Researcher: Which surface of the target, a bacterial resolvase, does this 91-residue minibinder cover?

The target sequence is MAKRREKPINVIAYLSTDGNMYSAPGKEKKQLRYIKEYANAHNIHIVRTMNRDIAANRDVLKHFNTMASLIANGHADGVIVVNTEAISVSMADAYYKVGVIVEAGGTFISVDEGRLALRREA

The starting design is SKIVTLDSLTPEERKEALEYISEENVEKIMEKAKGLRPTELGLYMMKVLDDFESGKPTEGLNFEVGSEEEKKKQLEALENLFKNTFIKLDQ

The two are predicted to dock like this:
């Protein structure tokens, strides 16, 4: 078996928009299309999607903990988002969430920012 | 090398940080960051930035009180210092 062929990484696409319950589905569809274009260009396979809960509970961190658990249990290799601004209220909050994924052994990918790694973890 | 230290910053990154942040503070931040897990580092960053922005002392760091413009520049420098310790576009 030749080692020249790279295996795709399996990611969860996390969709988070500023939409309300009426506008969010359309915005999420656009966000997913953008993510899919990136994934297709970079040998990334989207194994599931997860959406920020807008109607009841805006707990992005809870979703990130769920994704980290899925990664730790072998159900995905990482997470892909459109950008870190979509998942956070500040730079520090974004990097904490990146840390949650990386600490679980996952790869964190932002379409706008590229593959993000913590310098301590490589 | 996977652990961030002052020696891990490029000369340019170091110069940029020292323009608005004391060498003592830079050294303390980098040494603290060296020993933290990724999530702990994120929490540390959040605490330092939030404390600085709200005028609260962060233990072990000494920031001079200045004009609002000077505070803005210090905040930007702190953000860039943490960015340079966290983010790499890999590959």
């Amino acid at each position: 078996m030749a080692k020249r062929r790279e295996k795709p990484i399996n990611v969860i696409a996390y969709l988070s928009t500023d939409g309300n319950m009426y506008s969010a589905p359309g915005k999420e569809k656009k966000q997913l299309r953008y993510i899919k274009e990136y994934a297709n260009a970079h040998n990334i396979h989207i194994v599931r999607t997860m959406n920020r809960d807008i109607a009841a509970n805006r707990d992005v961190l809870k979703h990130f903990n769920t994704m980290a658990s899925l990664i730790a249990n072998g159900h995905a290799d990482g997470v892909i988002v459109v950008n870190t601004e979509a998942i956070s209220v500040s730079m520090a909050d974004a990097y904490y969430k990146v840390g949650v994924i990386v600490e679980a052994g996952g790869t964190f990918i932002s379409v706008d920012e590229g593959r993000l790694a913590l310098r301590r973890e490589a | 090398s996977k652990i961030v230290t002052l020696d891990s910053l490029t000369p340019e990154e170091r110069k940029e940080a020292l323009e608005y942040i004391s060498e003592e503070n830079v050294e303390k931040i980098m040494e603290k960051a060296k020993g933290l897990r990724p999530t702990e580092l994120g929490l540390y960053m959040m605490k330092v930035l939030d404390d600085f922005e709200s005028g609260k002392p962060t233990e072990g760091l000494n920031f001079e009180v200045g004009s609002e413009e000077e505070k803005k520049k210090q905040l930007e420098a702190l953000e860039n210092l943490f960015k340079n310790t966290f983010i790499k576009l890999d590959q």

Modeller: It covers a largely hydrophobic helix face, from target M91 to E103, and the nearby stretch from L118 to R120. Binder helix 3 lies against that face, with helix 4 alongside. All structures and binding changes here are computed, reflecting how a predictive model rates each interface, and none is measured.

Researcher: With the starting design as the template, what does K2Q/P38D do?

Modeller: It is expected to reduce affinity. Binder P38 rests against target G99, E103 and L118, while binder K2 only grazes target A122. The variant has no reliable pose, but aspartate plausibly suffers from placing negative charge beside target E103.

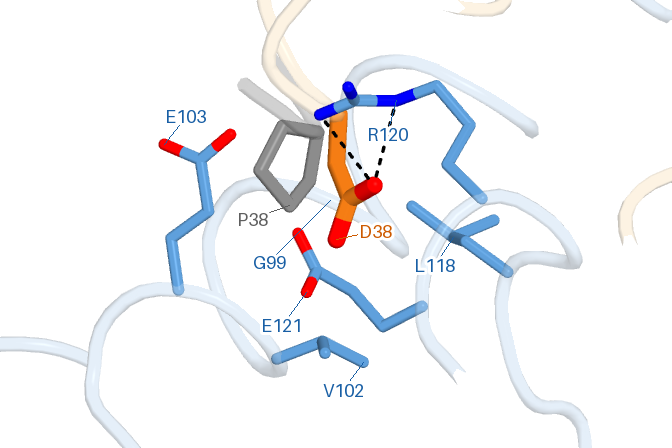
P38D near target G99, E103 and L118, with the old side chain gray, the new one orange and target residues blue. Dashes in these pictures mark polar contacts in a single prediction; the description keeps to bonds found in a majority of the models.

Researcher: And L36F/P38A/F86E?

Modeller: This design is predicted to destabilize the complex. In the template, binder L36 makes a backbone hydrogen bond to target R120, and binder P38 and F86 both meet target L118. The new placement is uncertain. Shrinking the proline and charging the aromatic site may both cost nonpolar packing.

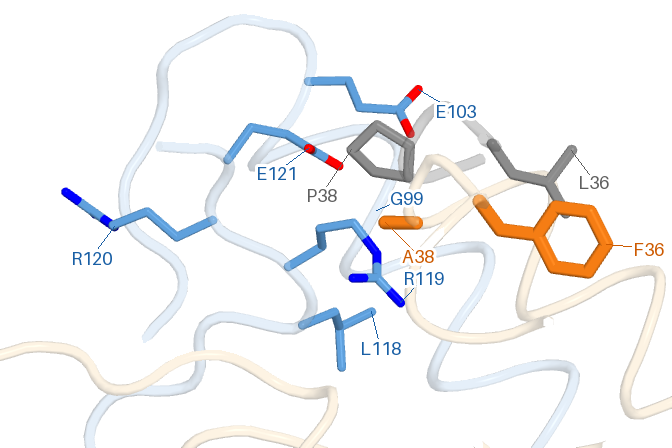
P38A and L36F beside target G99, E103, L118 and R120.

Researcher: What about L41F/D90H?

Modeller: It is expected to enhance affinity greatly, and becomes the template. Binder D90 hardly reaches target R115, whereas H90 lies against target V102 and A117 and forms a backbone-to-backbone hydrogen bond with target L118. Binder position 41 gives up a faint contact with target R120.

The pose shifts, bringing binder F86 onto target V102 while shedding a salt bridge to target R119 and hydrogen bonds to R120. Histidine probably suits this nonpolar patch better than aspartate, though neither mutation is tested alone.

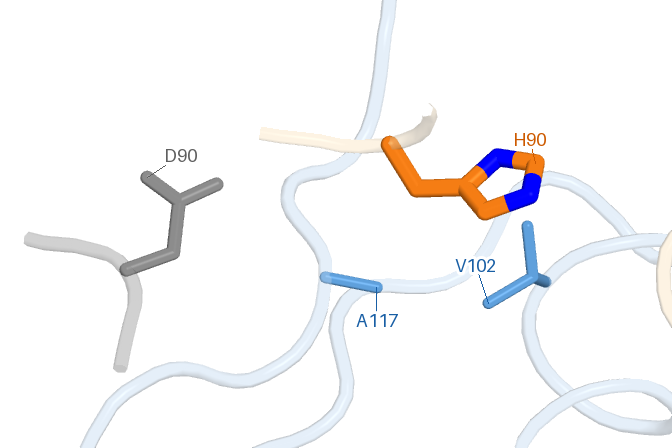
D90H beside target V102 and A117, with the old binder laid onto the new pose.

Researcher: How does K83Y/Q91N fare?

Modeller: A large reduction in affinity is expected. Binder K83 lies along target M91 and Y95, and binder Q91 skims target L118 and R120. No dependable pose emerges afterwards. A rigid ring may fit poorly where lysine's flexible chain sits.

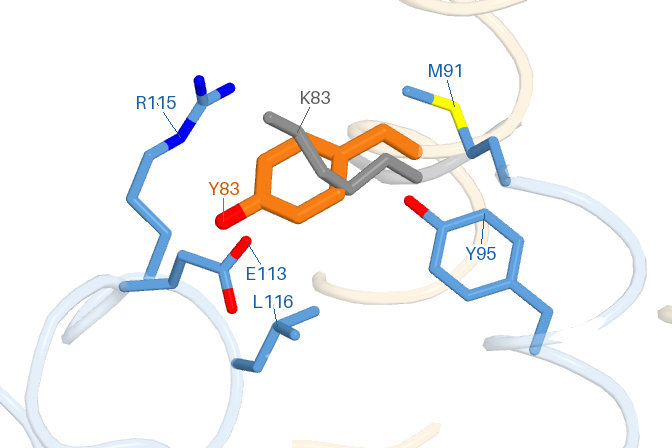
K83Y with target M91, Y95 and E113.

Researcher: What comes of R37K/E79V/Q91M?

Modeller: The complex is predicted to be strongly destabilized. Binder K37 lacks arginine's salt bridge to target E103, while binder V79 keeps the contact with target M91. The new methionine settles on target L116, and neighbouring binder H90 loses target A117 and its backbone bond to L118. That disturbance of the binder's tail may be the main cost.

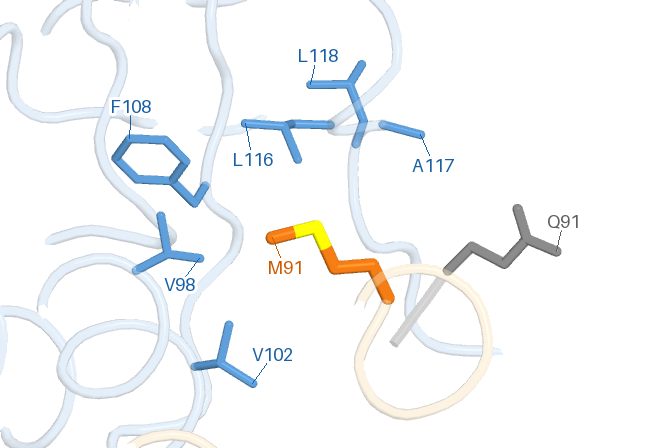
Q91M among target V102, L116, A117 and L118.

Researcher: And G42W/H90F?

Modeller: It is expected to reduce affinity sharply. Binder G42, in helix 3, lightly contacts target A92, Y95 and Y96, so tryptophan probably lacks room. The histidine against target V102 and A117 is replaced too, and with no trustworthy pose, the two effects cannot be separated.

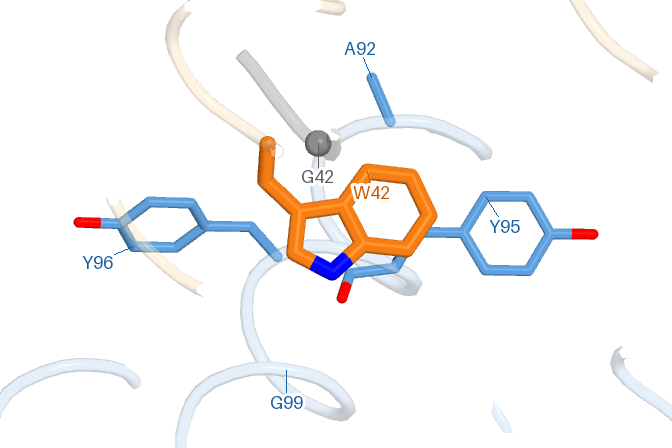
G42W facing target A92, Y95, Y96 and G99.

Researcher: What does G42H/I87Y do?

Modeller: Severe destabilization is predicted, again without a settled pose. Histidine may crowd the target helix where glycine allows a close approach. Tyrosine also replaces binder I87, a helix 4 residue that leans on target L116, so either could be responsible.

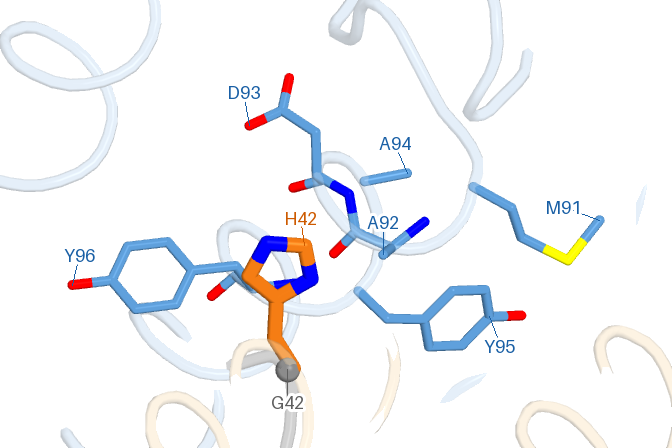
G42H near target A92, Y95 and Y96, with the variant laid onto the template's pose.

Researcher: How about K2Q/L49N?

Modeller: This pair is expected to reduce affinity greatly. Binder K2 has no lasting target contact, and binder L49 only brushes target A92, yet the variant cannot be placed reliably. The contacts explain little, though asparagine might weaken helix 3.

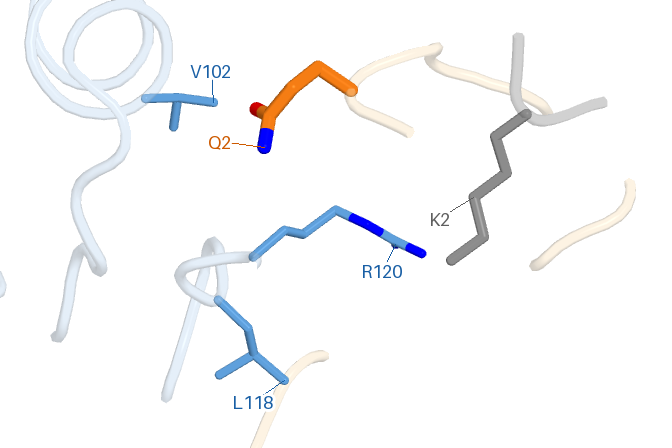
K2Q near target V102, L118 and R120, with the variant laid onto the template's pose.

Researcher: And E31A/Q74M?

Modeller: It is predicted to destabilize the complex substantially. Neither position, in binder helices 2 and 4, holds the target before or after. Still, the pose moves, binder F86 leaves target V102, and binder H90 loses its backbone bond to target L118. Why these mutations cause that movement is unclear.

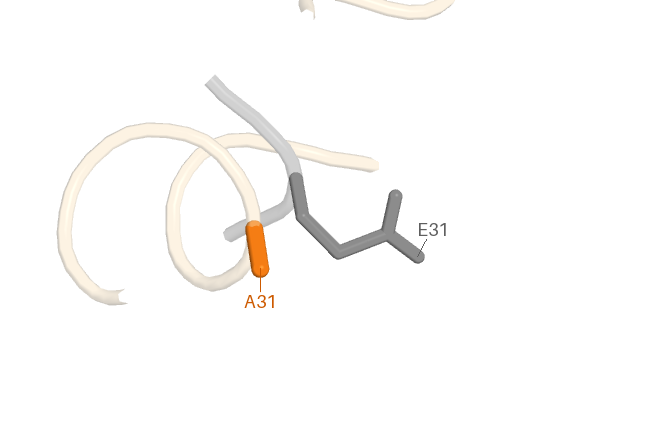
E31A, with no target residue close enough to draw.

Researcher: What happens with M45L/Q91R?

Modeller: Affinity is expected to be much reduced. In helix 3, binder L45 keeps target A92 but trades target M91 for Y95, while binder R91 finds no steady partner. The binder shifts, with its P38 and F86 leaving target V102 for L118. Branched leucine may seat the helix differently, although the arginine could also contribute.

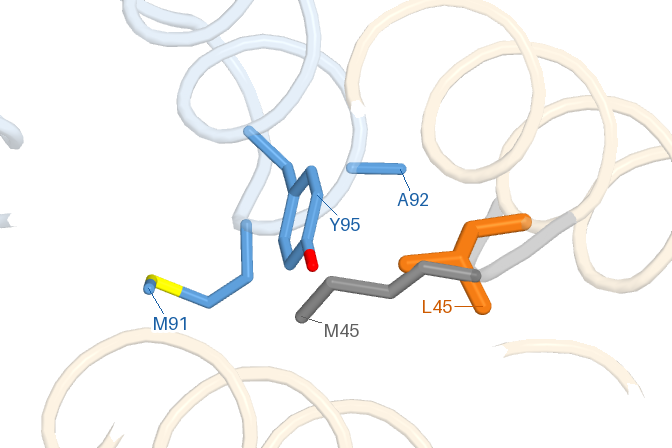
M45L against target M91, A92 and Y95.

Researcher: And P38M/F86N?

Modeller: The prediction is a strongly destabilized complex. Binder M38 reaches target Y95, V98 and L118, but binder N86 retains only target Y95, now with hydrogen bonds, where phenylalanine spans Y95, V98, G99 and V102. In the shifted pose, binder positions 38, 86 and 90 all lose target V102. The new contacts apparently cannot replace that hydrophobic cover.

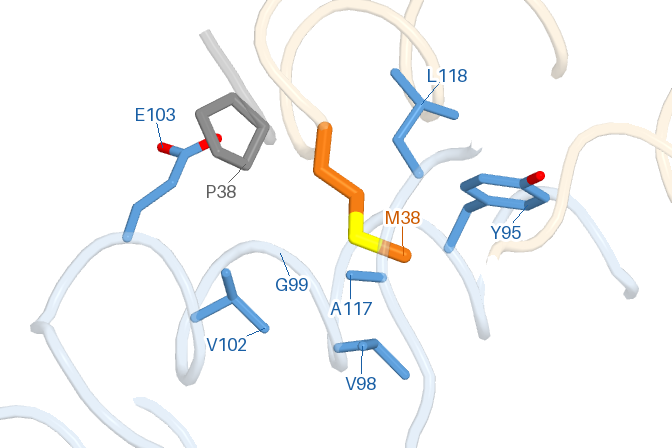
P38M among target Y95, V98, G99, V102 and L118.

Researcher: What does S22P/K34S give?

Modeller: It is predicted to stabilize the complex, and is carried forward as the template. Neither site engages the target before or after, and binder K83 even loses its packing against target M91, so contacts do not explain the gain. Proline might stiffen its loop, but the helix 2 serine could matter as well.

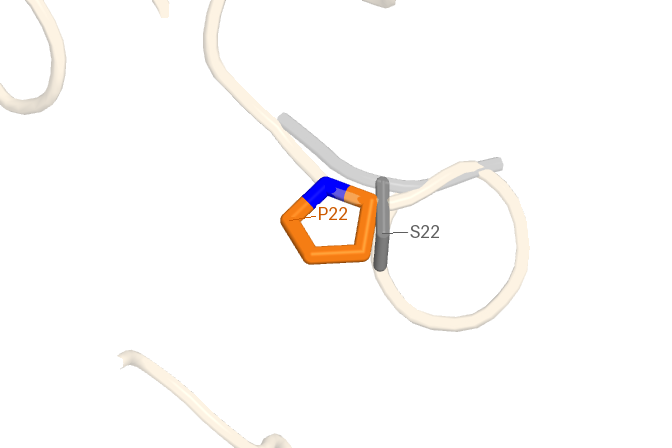
S22P, with no target residue near enough to show.

Researcher: How does S8D/R37L/E79K do?

Modeller: Enhanced affinity is expected, making this the new template. Binder D8, like the serine, has no steady target contact. In the loop before helix 3, binder L37 gives up the salt bridge to target E103, which thus appears dispensable. Binder K79 still rests on target M91, and binder K83 gains a salt bridge to target E113. Removing a glutamate one turn away may free K83 for that pairing.

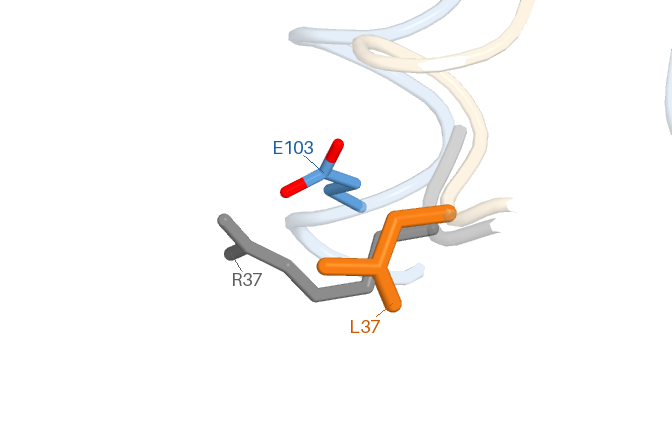
R37L next to target E103.

Researcher: What about L37Q/G42I?

Modeller: It is predicted to destabilize the complex severely, leaving no credible pose. Binder L37 has only a glancing contact with target E103. The likelier problem is a branched side chain at binder position 42, pressed toward target A92, Y95 and Y96.

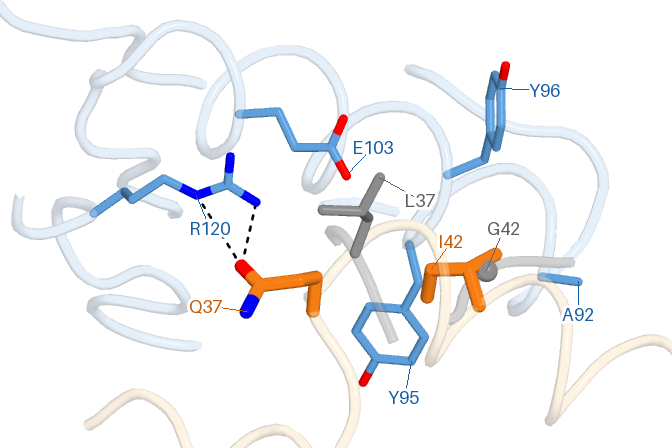
G42I and L37Q with target A92, Y95, Y96 and E103.

Researcher: And I21V/D51E?

Modeller: Predicted affinity is essentially unchanged, so the template stays. Both mutations are conservative, one in a loop and one in helix 3, and neither site holds the target before or after. Binder F86 picks up target L116 without evident benefit.

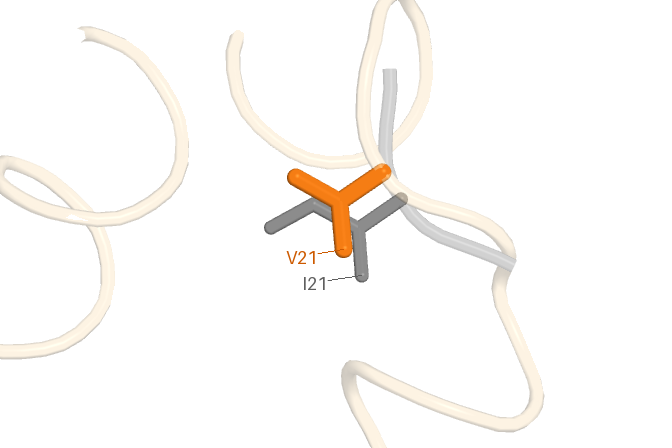
I21V, with no target residue within drawing distance.

Researcher: What does T39D/Q91L do?

Modeller: A steep reduction in affinity is expected. Binder T39 nestles among target Y96, G99 and V100 and hydrogen-bonds to target E103. In this template, binder Q91 bonds to the backbone of target R115 and touches L118. The variant's pose is unresolved, but aspartate could repel target E103, and leucine's side chain cannot hydrogen-bond.

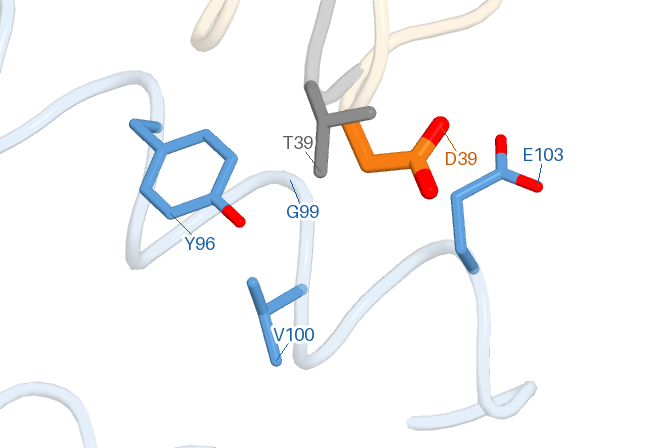
T39D amid target Y96, G99, V100 and E103.

Researcher: And M45A/H90L?

Modeller: This design is predicted to be greatly destabilizing. Binder A45 loses target M91 and scarcely reaches A92. Binder L90 keeps target V102 but loses A117 and the backbone bond to L118. Binder P38 also loses packing, and the salt bridge to target E113 disappears, suggesting that both binder helices loosen their hold.

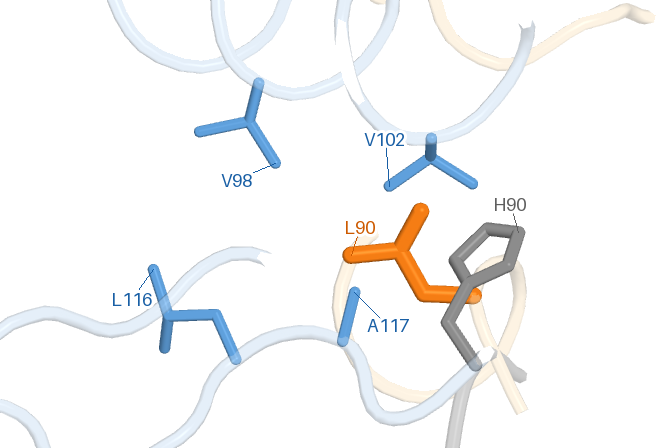
H90L near target V98, V102, L116 and A117.

Researcher: How does M46I/F86L/H90E fare?

Modeller: It is expected to reduce affinity heavily. In the template, binder M46 covers target A92 and D93, while binder F86 and H90 share target V102. The new contacts cannot be assigned with confidence. Removing both rings and putting a charge by that nonpolar patch is plausibly costly.

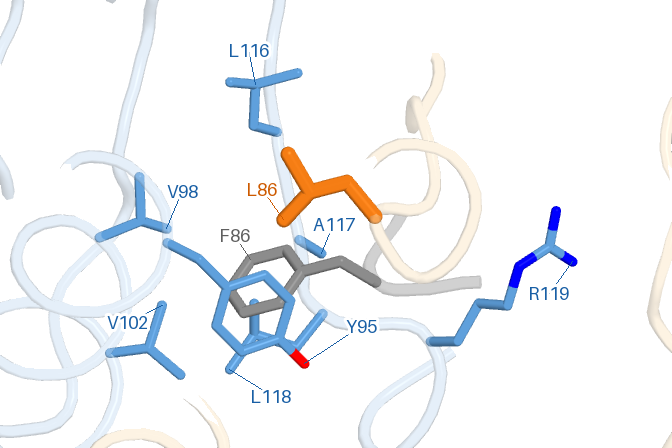
F86L with target Y95, V98, V102 and L116.

Researcher: Which design is best overall?

Modeller: The one carrying S8D/S22P/K34S/R37L/L41F/E79K/D90H. These mutations together are expected to enhance affinity greatly over the start, and the interface is modelled with confidence.

Its sequence is SKIVTLDDLTPEERKEALEYIPEENVEKIMEKASGLLPTEFGLYMMKVLDDFESGKPTEGLNFEVGSEEEKKKQLEALKNLFKNTFIKLHQ

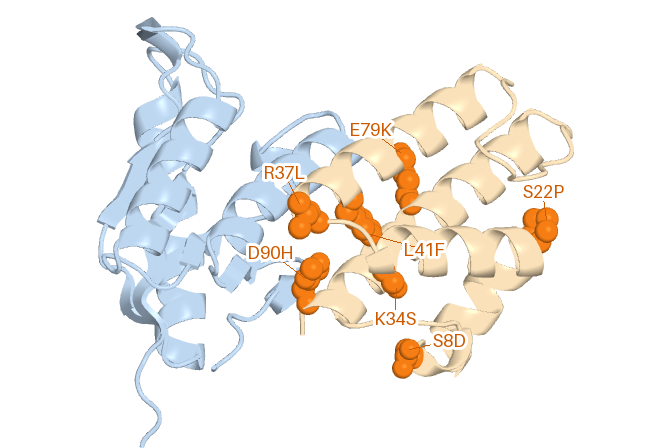
The whole final complex, with the target pale blue, the binder pale orange and side chains that differ from the start as orange spheres.

Researcher: So what does this target want from a binder?

Modeller: The predictions favor close nonpolar packing edged by polar bonds, though mutations come in groups, so individual preferences are inferred. On binder helix 3, that means a compact P38 over target G99 and V102, and a small, neutral T39 hydrogen-bonding to target E103. Glycine at binder position 42 leaves room for the target helix. Binder L43 covers target Y96, and the long, flexible M45 and M46 cover target M91 to D93.

On helix 4, they favor an aromatic F86 over target Y95, V98 and V102, an aliphatic I87 on target L116, and H90 against target V102 and A117 with its backbone bonded to L118. The binder's lysines at 79 and 83 lie on target M91, the latter also pairing with target E113, and binder Q91 adds a hydrogen bond to target R115.

They disfavor bulk at binder position 42, acidic side chains at 38 or 39 beside target E103, smaller or polar replacements for binder F86, and changes that uncover target V102 or break the backbone bond to target L118. Even mutations away from the interface can disturb those contacts in the modelled complex.